The target surface that the binder covers is a mixed one. Parts of several helices and a connecting loop form a patch with greasy side chains, an exposed aromatic ring, and acidic and basic groups close together. The target is a DinB superfamily protein from Chitinophagaceae, and the binder is a nanobody, which reaches this patch mainly through its second and third binding loops, CDR2 and CDR3. Both structures and binding outcomes here are computed from models, and no experiment has tested them.

Target sequence: MKPDVFTTILVRDLNKLKAELNAYFNESSIWQVLPGTTNSAGNLALHLVGNLNHYIGHVLGKSGYQRQRDKEFSLKDVPRKEIILAIDYTADLVKRVMDELSEADLEQPFPEKYGDEIVLTGYFLVHLCSHAAYHIGQVNYHRRLLHYIPA

Starting nanobody sequence: DVQLVESGGGLVQPGGSLRLSCAASGRTLDDYPMGWFRQAPGKAREFVVAILWLNIIKDAVSLEGRFTISRDNAKNTVYLQINSLRPEDTAVYYCASRRGPSLSGPPGESEYDYWGQGTLVTVSS

A model of the two together, with the target as the first chain:
Amino acid sequence: MKPDVFTTILVRDLNKLKAELNAYFNESSIWQVLPGTTNSAGNLALHLVGNLNHYIGHVLGKSGYQRQRDKEFSLKDVPRKEIILAIDYTADLVKRVMDELSEADLEQPFPEKYGDEIVLTGYFLVHLCSHAAYHIGQVNYHRRLLHYIPA
Amino acid sequence: DVQLVESGGGLVQPGGSLRLSCAASGRTLDDYPMGWFRQAPGKAREFVVAILWLNIIKDAVSLEGRFTISRDNAKNTVYLQINSLRPEDTAVYYCASRRGPSLSGPPGESEYDYWGQGTLVTVSS
């Protein structure tokens, strides 16, 4: 499996996340928390940015990124355009880091544990793709529910 | 008031590495965008790299990832790691900070309110 498969999937999905955020009729709705849930779409977007910058940027790419995971979930009312720019910067980072990986690198242990286990880097990258798609799905439903709830 | 003091400049060989420091006083840095700029002799000051809200990093594409920014909140210090140094990296390097904690991360000097005095990096030929 060539590393550029992960670039293709992640960049496609990051572009989808931007499209979802831009589709909100009211920017403030991005930060609403729906009944029965704990996270707004804004916080989920910040979480994906932090997640990918940590694992692809810091761990694989040595970017120097220092994750503030608590702030991914506690920040509120970040302007939409700033989130979009952060997603763009993250996509550029993904492209740059993945371009420097080889197929052999995918067969090496990932430097951080997945839960309590050490997994191969290729396996961890599949997890990152799955994780991103999961949260983007949550953003999509968050937006759809808010757009159909009567005033 | 906010003061920024750069250090770590000096003379280095091509292909070498150098780490610059920017110590801040008068505020904690962890909520504020910080940037590194440089000015070569006879040239305009140019953007190198920034660390933004949530520690998102934006670097100048032309520098090909050779410049890495990091932050140590316990020491209230920002670092610039410069790798694979080239003679054209010779410049005075400036640390800068924004007044407000939230900022989209354009590379423009006008987005930064506080500036250090600079530290000289010379890469011998």

Residues are numbered sequentially along each chain, not by an antibody scheme.

In the starting model, the binder's CDR2 does most of the work. Trp53 rests against the target's Leu46, Leu75, Val78 and Glu82, while Leu54, Ile56 and Ile57 cover nearby parts of the target, including Tyr65. Asn55 hydrogen-bonds to the target's Gln66 and Gln68. Charge pairs sit at two edges: binder Asp31 with target Lys71, and binder Asp59 with target Arg96. From CDR3, binder Ser102 hydrogen-bonds to target Glu82.

Each variant below is compared with the baseline, meaning the best predicted design so far. The starting nanobody is the first baseline.

## Variant 1: S102K

The S102K variant binds the target far better, probably. This CDR3 swap replaces a small polar side chain with a long, positively charged one. Ser102's hydrogen bond to the target's Glu82 disappears, and Lys102 makes no steady contact of its own. Elsewhere, the binder's Asn55 no longer rests on the target's Gln68. The contacts therefore don't account for the gain, though a positive charge may still be favorable near acidic Glu82. S102K joins the baseline.

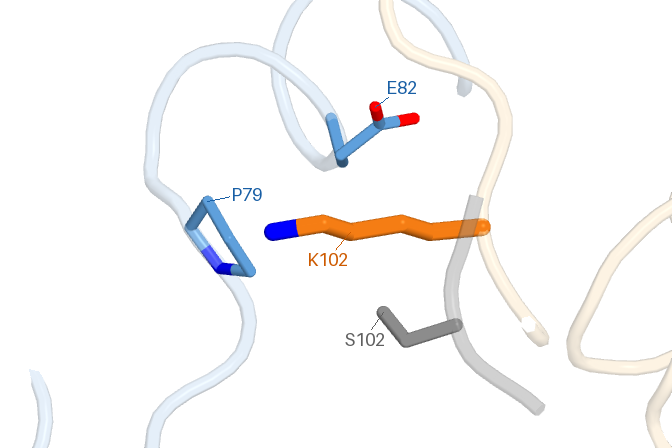
S102K, with the old side chain in gray, the new one in orange and the target's Pro79 and Glu82 in blue. In every panel, a dashed line is a polar contact in that particular model; only those that persist from model to model count as bonds in the text.

## Variant 2: S104A

The S104A change hurts binding, according to the prediction. Position 104 is in CDR3, where the baseline serine lies lightly against the target's Glu82 and Leu85. Alanine keeps those light contacts and adds one to the target's Tyr89, and the backbone of the binder's Gly105 gains a hydrogen bond to Tyr89. Against that, the binder's Trp53 loses its contact with Glu82, which may contribute to the drop. The baseline keeps Ser104.

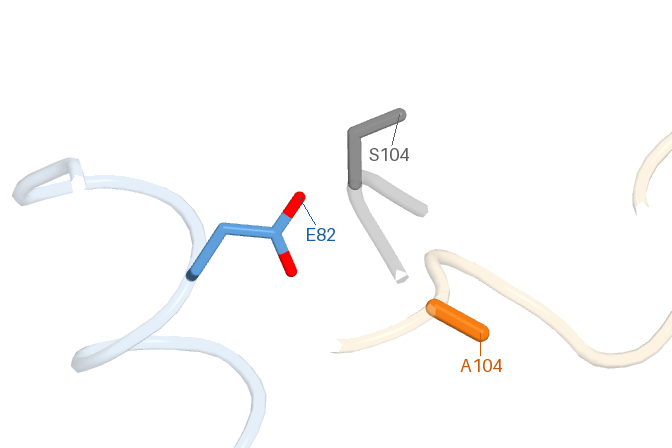
S104A near the target's Glu82, with the old binder laid onto the new pose.

## Variant 3: I51V and L103D

Binding to the target after I51V and L103D together: greatly reduced, tentatively. In the baseline, Ile51 in CDR2 lightly meets the target's Gln66, and Leu103 in CDR3 lightly meets its Glu82. The variant's model settles into no reliable pose, so its new contacts cannot be read. L103D does place a negative charge where the target already has one, a likely source of repulsion, but the pair cannot show how much each swap matters. Neither is kept.

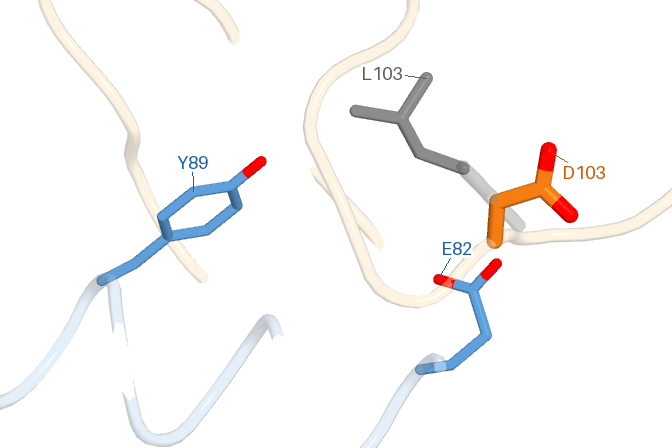
L103D near the target's Glu82 and Tyr89, with the variant laid onto the earlier design's pose.

## Variant 4: W53M

There is reason to expect that W53M makes binding to the target neither stronger nor weaker. In the baseline, the CDR2 residue Trp53 spreads over the target's Leu46, Leu75, Val78, Glu82 and Ala86. Met53 keeps only a light contact with Leu75. Its binder neighbors take up some of the work: Leu54 now rests on the target's Leu75 and Ile56 on its Tyr65. These new hydrophobic contacts may offset the loss of the large aromatic ring. The baseline retains Trp53.

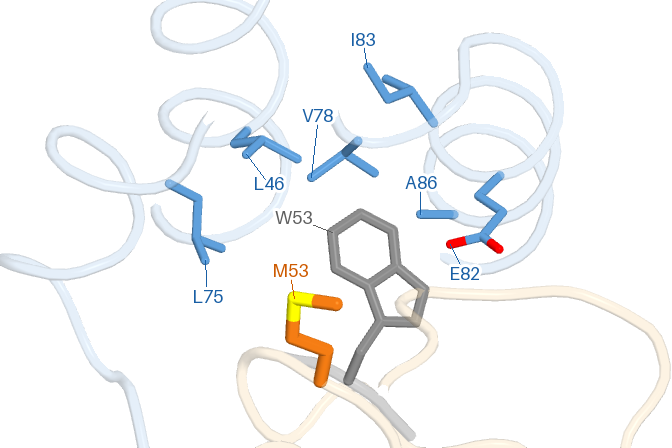
W53M beside the target's Leu46, Leu75, Val78, Glu82, Ile83 and Ala86.

## Variant 5: I57Y

For variant I57Y, target affinity versus the baseline is predicted to be much lower. Ile57, in CDR2, sits against the target's Gly64 and Tyr65. Tyrosine is larger, and it brings a polar hydroxyl to a spot held by a purely hydrophobic side chain. The model offers no trustworthy placement for the variant, so the fate of these contacts is unknown. One reasonable inference is that the added bulk does not fit here. Ile57 stays.

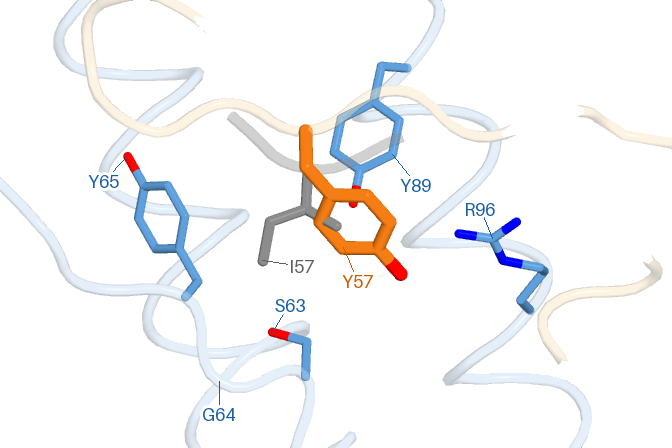
I57Y beside the target's Ser63, Gly64, Tyr65, Tyr89 and Arg96.

## Variant 6: L54I and S104D

The variant with L54I and S104D binds the target far worse, probably. In the baseline, Leu54 in CDR2 lies along the target's Lys71 and Glu72, while Ser104 in CDR3 lightly meets Glu82 and Leu85. Once again the modelled complex has no dependable pose. S104D would bring a negative charge toward the target's acidic Glu82, which may be unfavorable. Because the swaps arrive together, L54I cannot be cleared or blamed. The baseline takes neither.

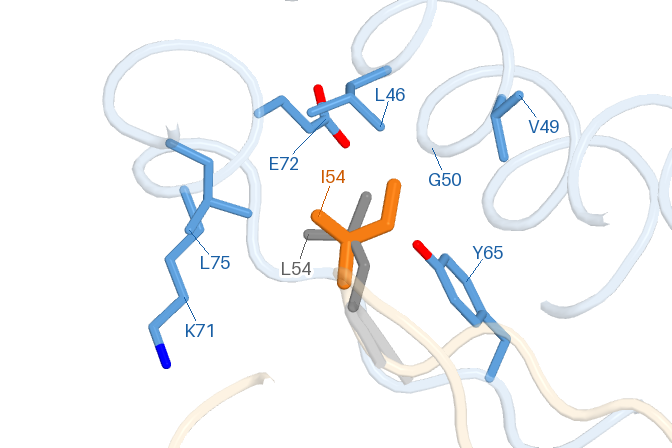
L54I beside the target's Leu46, Val49, Gly50, Tyr65, Lys71, Glu72 and Leu75.

## Variant 7: S104V

The S104V change is predicted to hurt binding. On paper its contacts improve: where Ser104 only lightly met the target's Glu82 and Leu85, Val104 rests firmly on both, reaches the target's Ala86 and Tyr89, and gains a hydrogen bond from its backbone to Glu82. More contact does not bring better predicted binding here. Valine's extra bulk may carry a cost that the contacts don't show. Ser104 remains in the baseline.

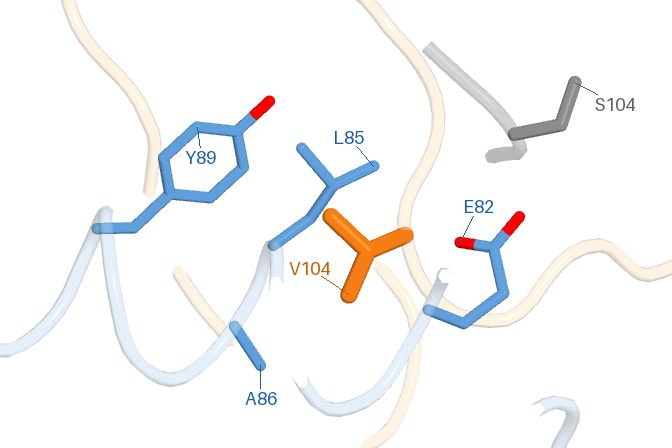
S104V beside the target's Glu82, Leu85, Ala86 and Tyr89, with the old binder laid onto the new pose.

## Variant 8: R99K and P101K

Binding to the target after R99K and P101K together: improved, tentatively. Both positions are in CDR3, and neither has a steady target contact before or after. Elsewhere, the binder's Asn55 now rests on the target's Gln66, while its Asp31 loses the salt bridge to the target's Lys71. R99K preserves positive charge and P101K adds one, which might help at a distance near the target's acidic residues. The contacts don't settle the matter, nor which swap counts. Both enter the baseline.

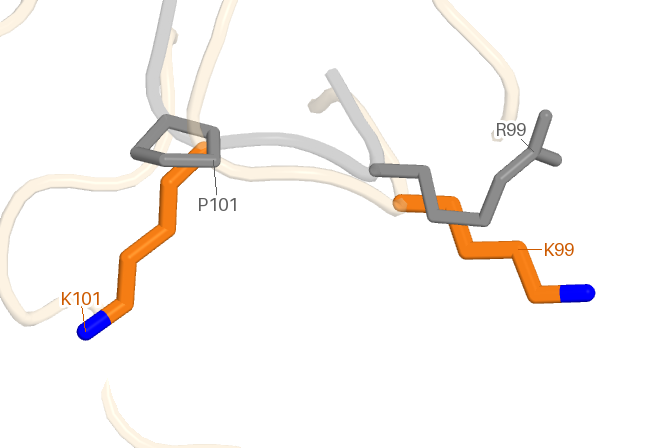
R99K and P101K in CDR3, with no target residue close enough to be drawn.

## Variant 9: W53L and K102S

There is reason to expect that W53L and K102S together make binding to the target stronger. The first swap trims CDR2, and the second returns CDR3 position 102 to its original serine. Trp53 gives up its broad contacts and a hydrogen bond to the target's Glu82, leaving Leu53 against Leu75. Lys102 leaves the target's Pro79, and Ser102 lightly meets Glu82. Meanwhile the binder's Asp31 regains its salt bridge to the target's Lys71, and Leu54 reaches Leu46 and Leu75. These neighboring gains may outweigh the losses, but the two swaps' effects cannot be separated. Both are carried forward.

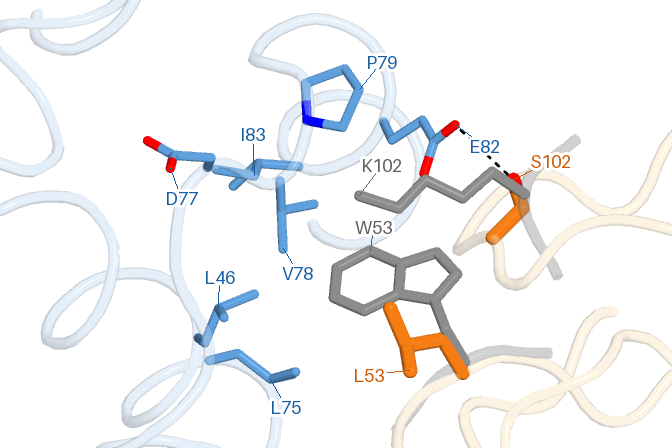
W53L and K102S beside the target's Leu46, Leu75, Asp77, Val78, Pro79, Glu82 and Ile83.

## Variant 10: G100T

For variant G100T, target affinity versus the baseline is predicted to be higher. Position 100 lies in CDR3 and touches nothing steadily on the target, either as glycine or as threonine. The visible change is elsewhere: the binder's Asp30, in CDR1, forms a salt bridge with the target's Lys71. That pairing of opposite charges may contribute, although the contacts don't reveal how a swap at position 100 brings it about. G100T joins the baseline.

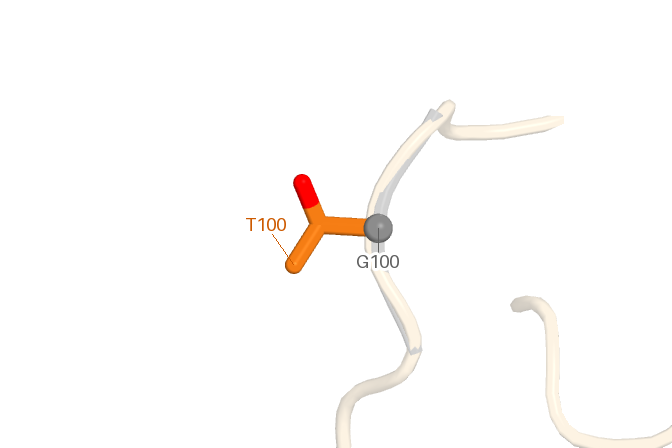
G100T in CDR3, with no target residue close enough to be drawn.

## Variant 11: L103Q

The L103Q variant binds the target worse, probably. In the current baseline, the CDR3 residue Leu103 rests on the target's Glu82 and Ala86, and its backbone hydrogen-bonds to Glu82. Gln103 keeps the backbone bond but loses the side-chain packing. The binder also loses hydrogen bonds from Ser102 to Glu82 and from Gly105's backbone to Tyr89, despite a few new CDR2 contacts. A polar side chain probably replaces leucine's hydrophobic contact poorly. Leu103 stays.

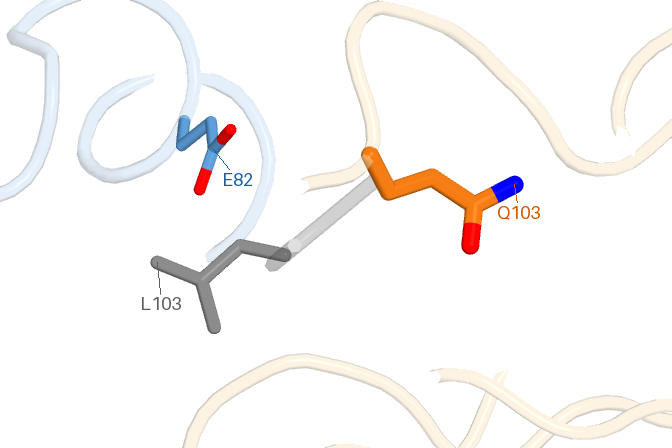
L103Q near the target's Glu82, with the old binder laid onto the new pose.

## Variant 12: S104A

The S104A change, now made in a different baseline, is predicted to be neutral for binding. Serine and alanine both lie lightly against the target's Glu82, Leu85 and Tyr89, and the binder's Leu103 gains a contact with the target's Ile83. The earlier S104A variant came with a lost contact between binder Trp53 and target Glu82. That tryptophan is now gone, which may be why the same swap costs less. The baseline still keeps Ser104.

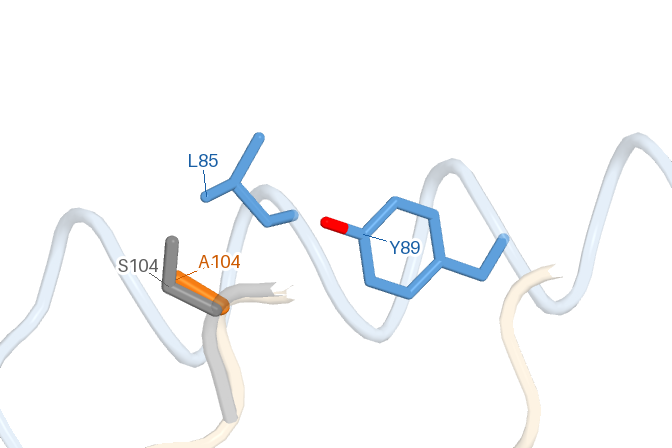
S104A beside the target's Leu85 and Tyr89.

## Variant 13: I56L

Binding to the target after I56L: about unchanged, tentatively. Ile56, in CDR2, rests on the target's Val49 and Tyr65. Leu56 turns to a different pair, Ala86 and Tyr89, and the binder's Asp30 loses its salt bridge to the target's Lys71. Isoleucine and leucine are similar in size and both hydrophobic, so one set of greasy contacts may largely stand in for the other. The baseline keeps Ile56.

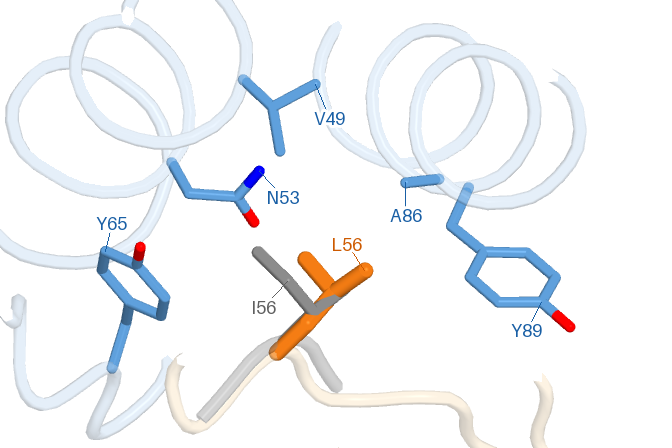
I56L beside the target's Val49, Asn53, Tyr65, Ala86 and Tyr89.

## Variant 14: K58Q

There is reason to expect that K58Q makes binding to the target weaker. Lys58, in CDR2, lies against the target's Tyr89. Gln58 does too, and it adds a hydrogen bond to that tyrosine, so the local contacts alone would suggest a gain. However, the binder's Gly105 loses its backbone hydrogen bond to Tyr89. Removing lysine's positive charge beside the aromatic ring may matter as well. Lys58 stays in the baseline.

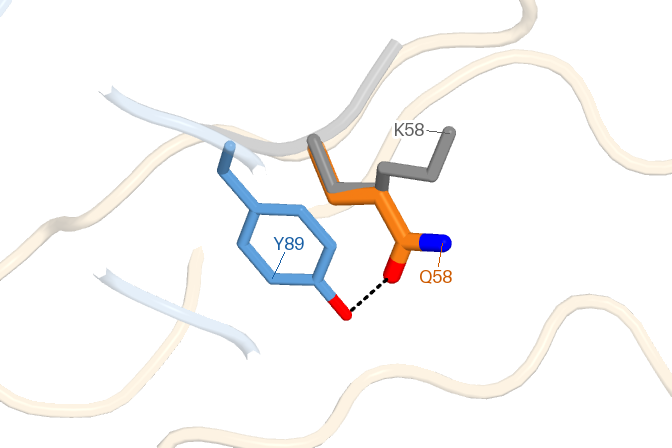
K58Q beside the target's Tyr89.

## Variant 15: I57L

For variant I57L, target affinity versus the baseline is predicted to be much lower. Unlike I57Y, this CDR2 swap keeps a hydrophobic side chain of about the same size. Leu57 even holds the contact with the target's Tyr65 and adds one with Ser63. Nothing in the contacts explains so large a drop. The two side chains do branch differently, so shape may matter at this position. Ile57 is retained.

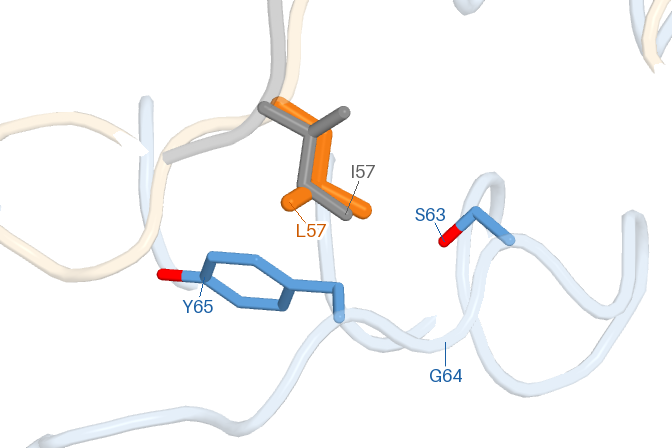
I57L beside the target's Ser63, Gly64 and Tyr65.

## Variant 16: S102K

The S102K variant, tried again in the current baseline, binds the target worse, probably. Here Lys102 trades Ser102's hydrogen bond to the target's Glu82 for a salt bridge to the same residue, yet the prediction falls. The CDR3 around it has changed since this swap was first made, and now has lysines at 99 and 101. A third lysine may add unfavorable crowding of like charge. The baseline keeps Ser102.

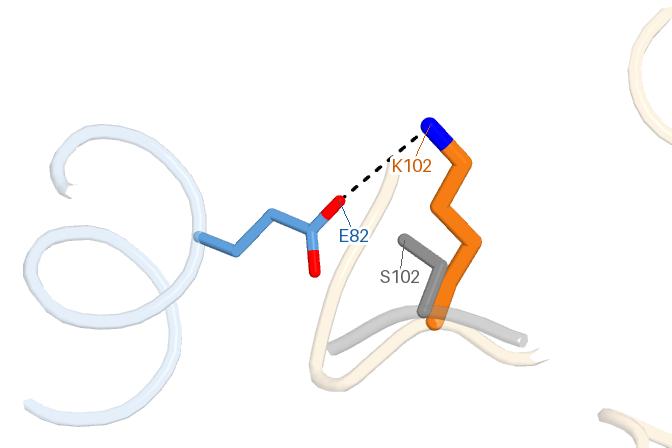
S102K beside the target's Glu82.

## Variant 17: K58Q and S104A

The change combining K58Q and S104A is predicted to hurt binding. Gln58 again rests on and hydrogen-bonds to the target's Tyr89, while Ala104 sits more firmly against Glu82, Leu85 and Tyr89. The binder loses Asp30's salt bridge to the target's Lys71 and Ser102's hydrogen bond to Glu82. Since S104A alone is about neutral in this baseline and K58Q alone is harmful, the loss fits K58Q better. Neither swap is kept.

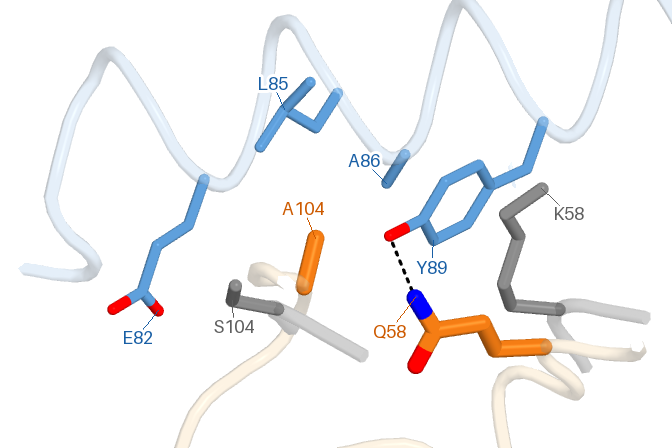
S104A and K58Q beside the target's Glu82, Leu85, Ala86 and Tyr89.

## Variant 18: L103Q and G108L

Binding to the target after L103Q and G108L together: greatly reduced, tentatively. As before, Gln103 keeps its backbone hydrogen bond to the target's Glu82 but not leucine's packing. Position 108, also in CDR3, has no steady target contact with either residue. The drop is larger than for L103Q alone, which points to an added cost from G108L, though the contacts do not show its cause. The baseline stays unchanged.

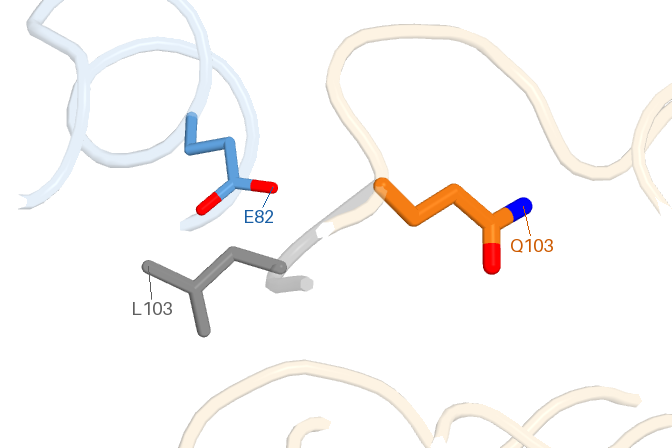
L103Q near the target's Glu82, with the old binder laid onto the new pose.

## The final design

The best predicted design is the baseline that took in G100T. It differs from the starting nanobody by W53L, R99K, G100T and P101K, with serine back at 102, and is predicted to bind far better than the start.

Final nanobody sequence: DVQLVESGGGLVQPGGSLRLSCAASGRTLDDYPMGWFRQAPGKAREFVVAILLLNIIKDAVSLEGRFTISRDNAKNTVYLQINSLRPEDTAVYYCASRKTKSLSGPPGESEYDYWGQGTLVTVSS

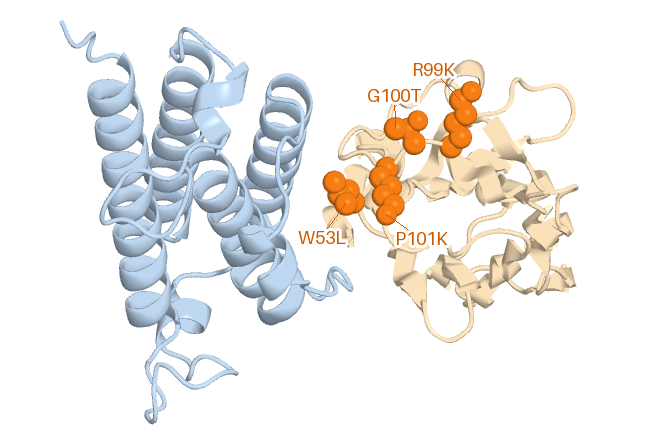
The whole final complex, with the target in pale blue, the binder in pale orange and the side chains that differ from the start as orange spheres.

## What this target wants from a binder

The predictions favor a hydrophobic CDR2 that fits the target closely. Isoleucine at binder position 57 is the clearest requirement, since both tyrosine and leucine are predicted to be much worse. Position 56 accepts isoleucine or leucine. Position 53 does not need a large aromatic ring: methionine matches tryptophan, and leucine belongs to an improved pair, though its own share is unknown. Leucine at 54 contacts the target in the final model, but its only swap was paired with another, so the need for it is unproven. Lysine at 58, beside the target's Tyr89, is favored over glutamine.

In CDR3, position 103 favors leucine, whose side chain rests on the target's Glu82 and Ala86. Glutamine there is predicted to be worse, and aspartate appears only in a failed pair. Position 104 favors something small: serine is safe, alanine ranges from harmful to neutral with the surrounding design, and valine is worse despite more contacts. Position 102 depends on its surroundings, with lysine helping early and hurting later. Lysines at 99 and 101 help as a pair, and threonine helps at 100, all without touching the target.

At the edges, the final model pairs binder Asp30 and Asp31 with target Lys71, and binder Asp59 with target Arg96. These acidic residues suit their basic partners, but no variant tests them directly. The predictions advise caution with negative charge near the target's Glu82, with bulk at positions 57 and 104, and with leucine at 108, though the evidence on charge and on 108 comes from paired swaps. They also warn against judging a swap by its contacts alone, because several variants gain contacts and are still predicted to bind worse.